Substitutions in a minibinder for biotin carboxyl carrier protein

The target is the biotin carboxyl carrier protein of acetyl-CoA carboxylase from Verrucomicrobiota.

Target sequence: MKKNGLSVFEIEKEGFRLKIQRAVPDQTTASAPPAAPSSPKAAAIAAEPTRTPREAAETKPLLKDIVSPMVGTFYRAGSPEAGPFVDVGKTVNEDSVVCIIEAMKVMNEIKAETNGVIAEVVAENGKPVQFGQVLFRVR

Starting binder sequence: GKELIKRYADEIARIVMRRFREAIRKGDVETAEKIHLFAHRVFTELVDKAGDEELMRKLNSIYNYMGYSILRLARRLAQ

Predicted complex (target, then binder):
């Protein structure tokens, strides 16, 4: 039995009770948008020099997003020498593994959970990602 | 030692999951997301302290399950 159970577990017991209630409000990660995409008209389109159709045409309404289910580090392959799980043009189904997100030192295989063809790889290999961050777009 | 940390980690995970499942059942995406963020911090600390690979995989599996559960709920609510 360790003496520091008081500092770790008793604080965690009371802190657990308090942290569950308080850490939830204490951990407002930089306005991380939840499940609802929350930036419609607030991004006010200043009808300006950006009249180019490219800006409007790049966001096709038929695209679906594969988003991260967790905070972690994004990898396109299981190892540096392996080829990526998917590339633009690859057909995926709901069970297709599309990437790895490393969290808590565990490599998590991420499934597409949709079907279609990979249209874009949005996340960057080796970079951190947040919960709900778009990793891929699927047509 | 390590067995005590693993027992406390299991107990904490059960409490977290009970609260999480309640939030999911109520359709409370906001609370579920807050519990998910809390779980990320707490499970990371527990894994670091225990240094146990089995616990690491277990807590990560729970954390992963929570993330997918929130995403599926959000998709249903968006219908």
């Amino acid at each position: 039995m360790k003496k520091n159970g008081l500092s770790v577990f008793e604080i965690e017991k009371e802190g657990f009770r308090l942290k569950i209630q308080r850490a939830v409000p204490d951990q407002t990660t930089a306005s991380a948008p939840p499940a609802a995409p929350s930036s419609p008209k607030a991004a006010a389109i200043a009808a300006e020099p950006t009249r180019t159709p490219r800006e409007a045409a790049e966001t096709k309404p038929l695209l679906k997003d594969i988003v991260s289910p967790m905070v972690g580090t994004f990898y396109r392959a299981g190892s540096p020498e392996a080829g990526p799980f998917v590339d633009v043009g690859k057909t995926v189904n709901e069970d297709s593994v599309v990437c790895i997100i490393e969290a808590m030192k565990v490599m998590n295989e991420i499934k597409a959970e949709t079907n279609g063809v990979i249209a874009e790889v949005v996340a960057e290999n080796g970079k951190p990602v947040q919960f709900g961050q778009v990793l891929f777009r699927v047509r | 030692g390590k067995e005590l940390i693993k027992r406390y980690a299991d107990e904490i995970a059960r409490i977290v999951m009970r609260r999480f499942r309640e939030a999911i059942r109520k359709g409370d995406v906001e609370t579920a997301e807050k519990i998910h963020l809390f779980a990320h911090r707490v499970f990371t600390e527990l894994v670091d302290k225990a240094g146990d690979e089995e616990l690491m995989r277990k807590l990560n599996s729970i954390y992963n399950y929570m993330g997918y559960s929130i995403l599926r709920l959000a998709r249903r609510l968006a219908q």

Every structure and outcome here is a prediction, and none rests on a binding measurement.

1. We begin with the starting design as our baseline and make K34R in the binder's second helix, where Lys34 has no lasting contact with the target. The mutant ranks about level, so we keep lysine. Arg34 only grazes the target's Pro34, and exchanging positive side chains here seems to matter little.

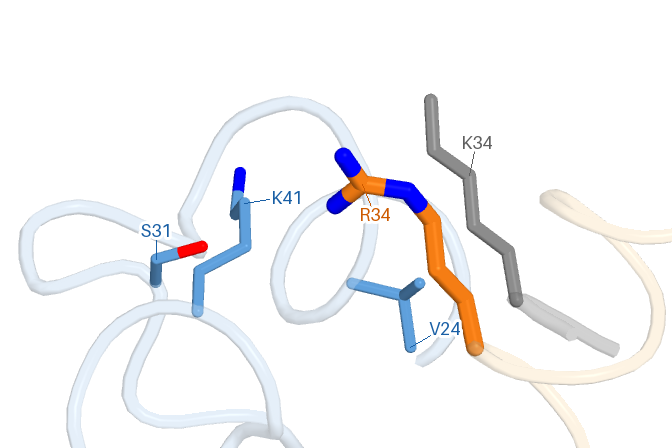
K34R near target Val24, Ser31 and Lys41, with the old side chain in gray, the new one in orange and target residues in blue. Dashes in these pictures mark polar contacts in a single prediction; some don't hold up in repeat predictions, and the text doesn't count them.

2. S61R replaces a serine in the third helix that stays clear of the target. The ranking hardly moves, and the baseline stands. Arginine finds no partner either, while binder Phe43 loses contact with target Met104 at no apparent net cost.

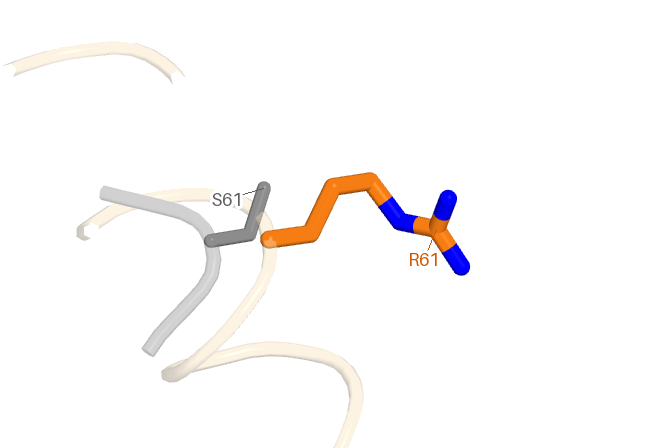
S61R, with no target residue close enough to draw.

3. In the first helix, Y8Q removes a tyrosine that has no consistent target contact. This mutant ranks alongside the baseline and is set aside. Glutamine is equally unengaged, which probably explains why the ring is dispensable here.

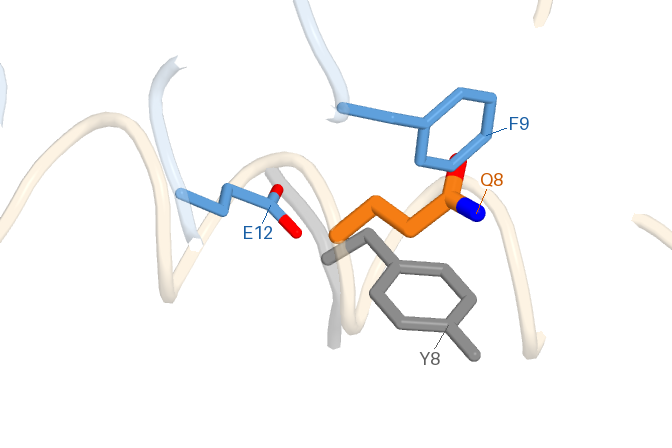
Y8Q near target Phe9 and Glu12, with the old binder overlaid on the new pose.

4. Binder Ile70, in the third helix, rests against target Phe131, and we try I70Y. The mutant ranks far lower, so isoleucine stays. Tyrosine still reaches Phe131, but the binder sits differently, suggesting that a large ring fits poorly where a compact, branched side chain does well.

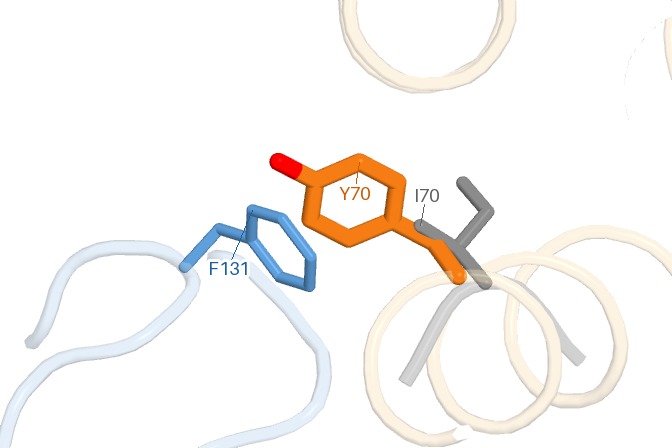
I70Y beside target Phe131.

5. Next door, L71V shortens a leucine that lies against target Val67, Pro69 and Phe131. It ranks lower and is dropped. Valine keeps the same partners, but with a carbon less it probably fills this hydrophobic patch less snugly. Its branching near the backbone is also less favorable in a helix.

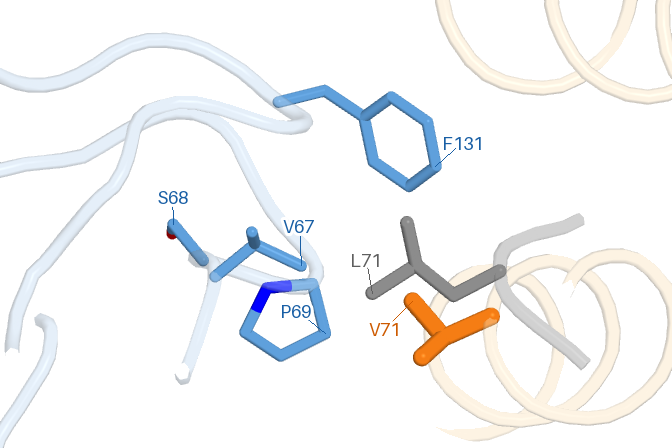
L71V among target Val67, Ser68, Pro69 and Phe131.

6. N64H changes a third-helix asparagine that touches target Met70. The mutant ranks higher and becomes our baseline. His64 keeps Met70 and adds a hydrogen bond to target Asn108. The likely advantage is a ring that offers both a flat packing surface and nitrogens for a polar neighbor.

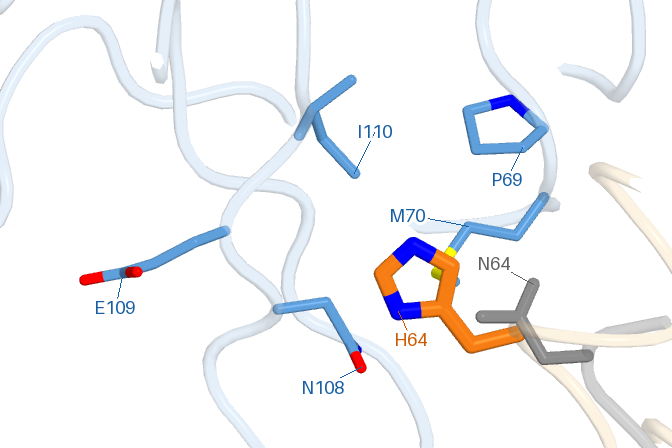
N64H with target Pro69, Met70, Asn108, Glu109 and Ile110.

7. Back in the second helix, H36K replaces a histidine that leans on target Phe131. Here the ranking is far lower, and we retain histidine. The mutant cannot be placed reliably on the target, so its contacts are unknown. Plausibly, a flexible, charged chain is a poor substitute for a small ring against phenylalanine.

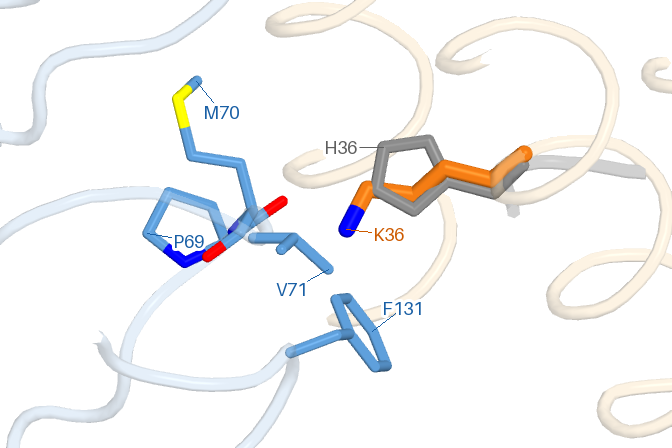
H36K overlaid on the earlier design's pose, with target Pro69, Met70, Val71 and Phe131.

8. One turn along, binder His40 contacts target Val71, and the substitution is H40T. It ranks far lower and is discarded. Threonine still touches Val71, but the binder moves and its Asp48 loses a salt bridge to target Lys105. The smaller side chain may support the second helix less well against the target.

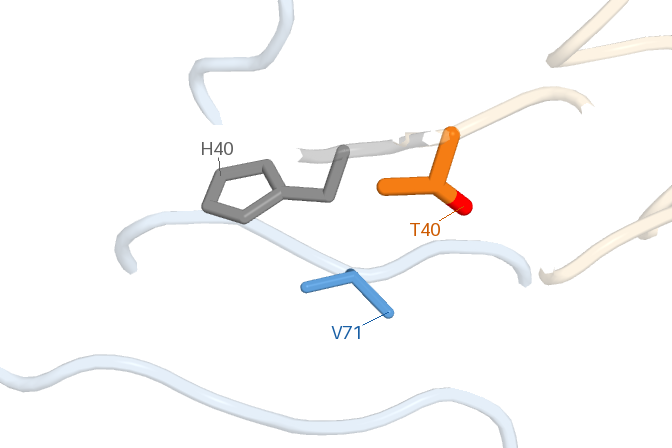
H40T beside target Val71.

9. Y63F removes the hydroxyl from a third-helix tyrosine that nestles against target Met70 and Met104 and hydrogen-bonds to the backbone of target Val71. The mutant ranks lower, so tyrosine remains. Phenylalanine keeps the methionines and adds target Ala103, while binder Phe38 parts from target Phe16. The missing hydrogen bond is the likeliest cause, since it could fix the ring's position.

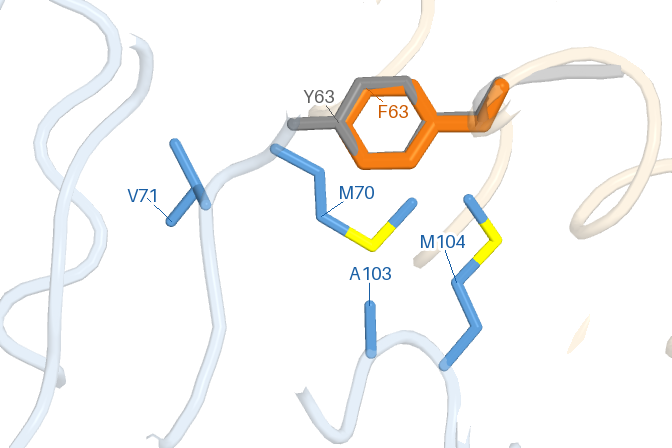
Y63F with target Met70, Val71, Ala103 and Met104, the old binder overlaid on the new pose.

10. We return to binder Lys34, which in this baseline brushes target Glu14 and Phe16, and try K34L. The ranking is essentially unchanged, as is our baseline. Leucine makes no lasting target contact, so neither the charge nor those glancing touches appear important.

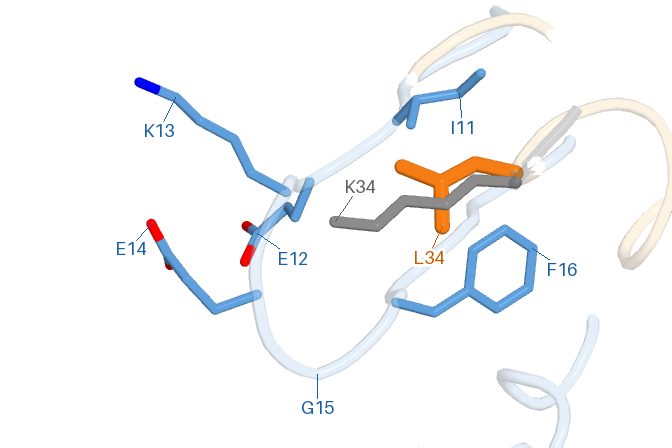
K34L near the target stretch from Ile11 to Phe16.

11. Late in the third helix, R75F replaces an arginine that forms a salt bridge with target Glu113. This one ranks far lower and is rejected. Phenylalanine finds no partner. Binder His64 trades its Asn108 hydrogen bond for contact with target Pro69, and binder Tyr68 loses its hydrogen bond to the target's Lys111 backbone. Putting an unpartnered hydrophobic ring in place of a complementary charge probably hurts, though the other changes blur the cause.

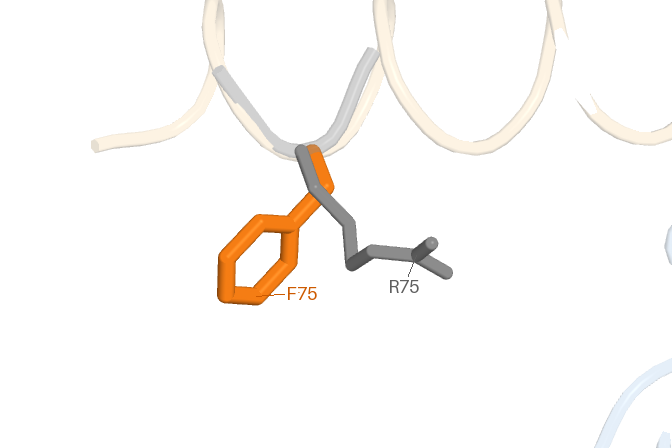
R75F with the old binder overlaid on the new pose and no target residue close enough to draw.

12. Binder Tyr68 lies against target Pro69 and Glu113, besides making that bond to the Lys111 backbone. With Y68I the design ranks higher, and we carry it forward as the baseline, His64 included. Isoleucine keeps Pro69 and Glu113 but cannot make the hydrogen bond. Binder His64 now touches target Pro69 and releases Asn108, and the bridge from binder Asp48 to target Lys105 disappears. Perhaps the smaller side chain lets the helix settle better over Pro69. Those lost polar contacts are evidently not essential.

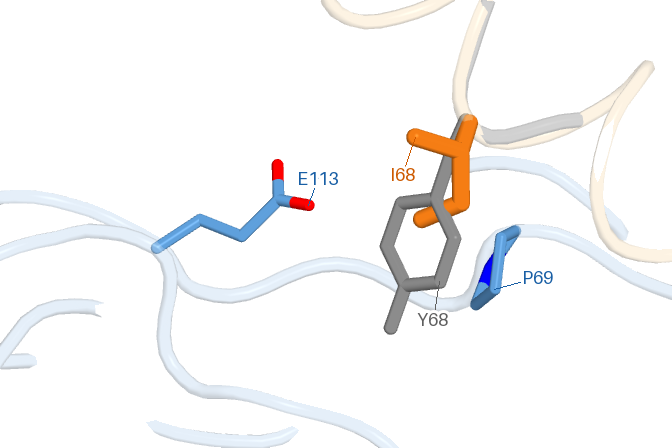
Y68I with target Pro69 and Glu113, the old binder overlaid on the new pose.

13. We repeat K34R on this baseline, where Lys34 has no regular partner. The two rank about equally, so lysine stays. Arg34 also remains free, which fits a tolerant position. Elsewhere, binder Arg75 regains its bridge to target Glu113, which is not steady in this baseline.

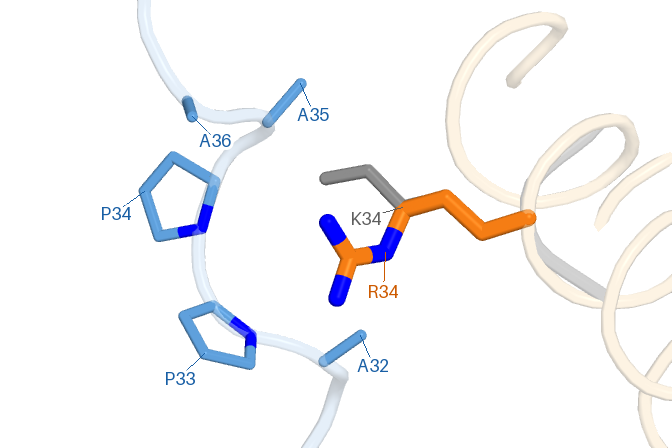
K34R near the target stretch from Ala32 to Ala36, with the old binder overlaid on the new pose.

14. I70F revisits the binder isoleucine that meets target Phe131. The mutant ranks lower and is not kept. Phenylalanine preserves that contact, binder Met56 gains target Met104, and the Arg75 bridge forms. Since both aromatic replacements lose ground, ring size or shape is a likelier problem than tyrosine's hydroxyl alone.

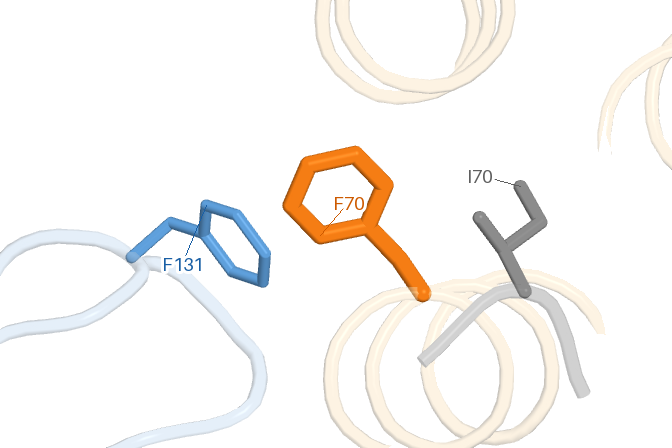
I70F beside target Phe131.

15. In the second helix, R41Q replaces an arginine that just skims target Lys19. There is no real change in rank, and we keep arginine. Gln41 meets target Glu14, while binder Ile12 reaches target Ile20 and binder Ile15 reaches target Leu18 and Ile20. These additions near the target's N-terminus seem to count for little.

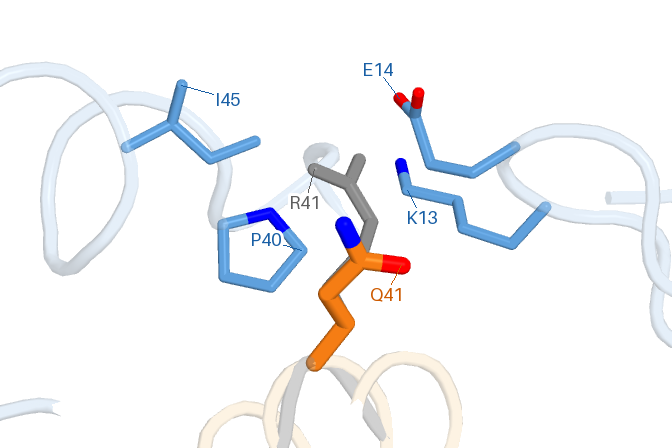
R41Q with target Lys13, Glu14, Pro40 and Ile45, the old binder overlaid on the new pose.

16. I5V trims a first-helix isoleucine that lies away from the target. The mutant ranks much like the baseline, which we retain. Valine makes no contact either, and the binder apparently tolerates the smaller side chain.

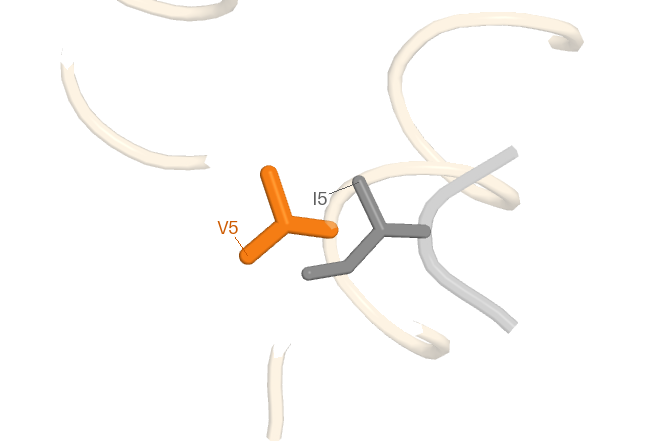
I5V, with no target residue near enough to show.

17. H36W takes us back to the binder histidine against target Phe131. Far lower is where this mutant ranks, so histidine stays. Tryptophan still touches Phe131, binder Ile12 gains target Leu18, and the Arg75 bridge appears, so the contacts do not explain the drop. Taken with the lysine result, it suggests that this site needs histidine's compact shape.

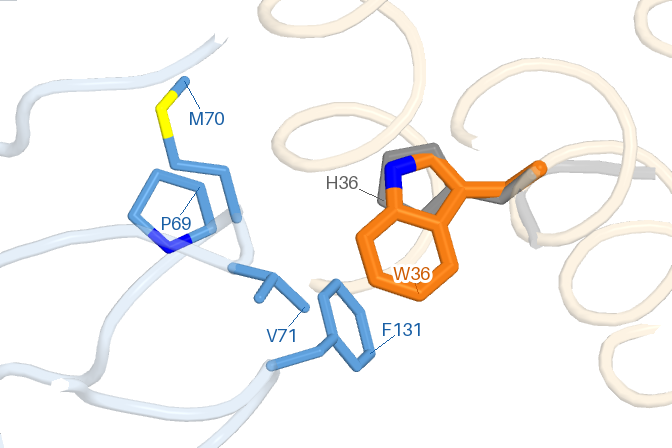
H36W with target Pro69, Met70, Val71 and Phe131, the old binder overlaid on the new pose.

18. G51E adds a charged side chain in the loop before the third helix, where glycine has no target partner. It ranks on a par with the baseline and is left behind. Glutamate stays off the target, probably facing solvent, and the Arg75 bridge returns without evident benefit.

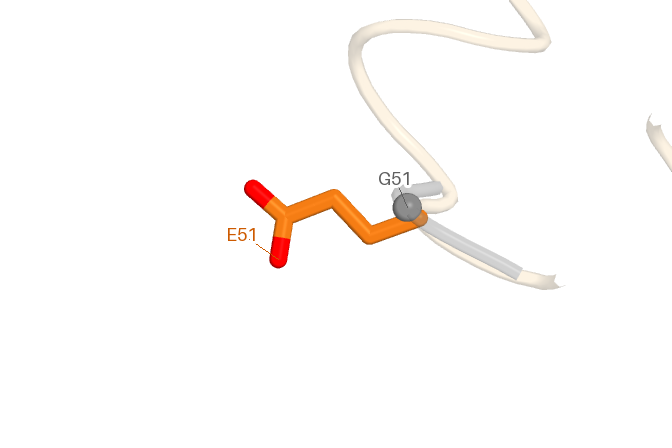
G51E, with no target residue within drawing range.

19. L46F enlarges a second-helix leucine that makes no sustained target contact. The ranking holds steady, and so does the baseline. Phe46 gains no partner, and binder Glu11 comes near the like-charged target Glu12 without a clear penalty, perhaps because both lie outside the main interface.

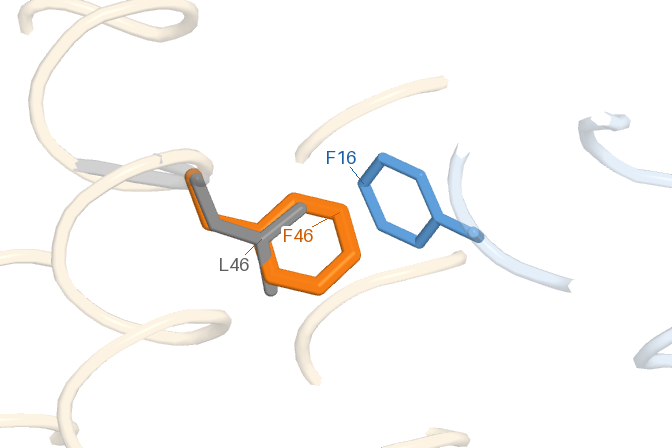
L46F near target Phe16, with the old binder overlaid on the new pose.

The best design overall is mutant 12, carrying N64H and Y68I. It ranks far higher than the start, and its interface is predicted with confidence.

Final binder sequence: GKELIKRYADEIARIVMRRFREAIRKGDVETAEKIHLFAHRVFTELVDKAGDEELMRKLNSIYHYMGISILRLARRLAQ

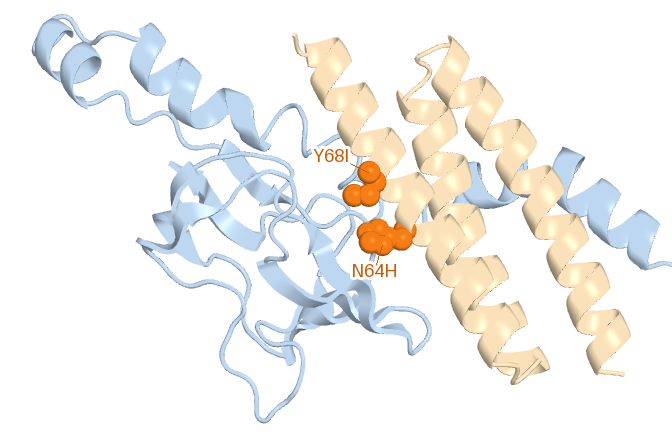
The final complex, with the target in pale blue, the binder in pale orange and the side chains that differ from the start as orange spheres.

So what does this target want? The predictions favor a closely fitted, largely hydrophobic third helix, supported by the second. Around target Phe131, they favor His36, Ile70 and Leu71 on the binder, with the leucine also covering target Val67 and Pro69. Over target Pro69 and Met70, they favor histidine at binder position 64 and the compact, nonpolar isoleucine at 68. Target Val71 is best served by binder His40 against it and the Tyr63 hydroxyl bonded to its backbone.

Near target Glu113, the predictions favor arginine over phenylalanine at binder position 75, although its salt bridge comes and goes. Binder Arg72 makes that bridge in the final model. Binder Phe43, Met56 and Asn60 cover the target's Met104 and Val106 region, with Asn60 hydrogen-bonding to Asn108 and the Ala103 backbone, but none of these is tested by substitution.

The changes to avoid are aromatic rings at binder position 70, lysine or tryptophan at 36, shorter side chains such as threonine at 40 and valine at 71, and loss of the hydroxyl at 63. The substitutions tried at 5, 8, 34, 41, 46, 51 and 61 make little difference. In these predictions, the fit at the center of the interface matters more than extra contacts at its edge.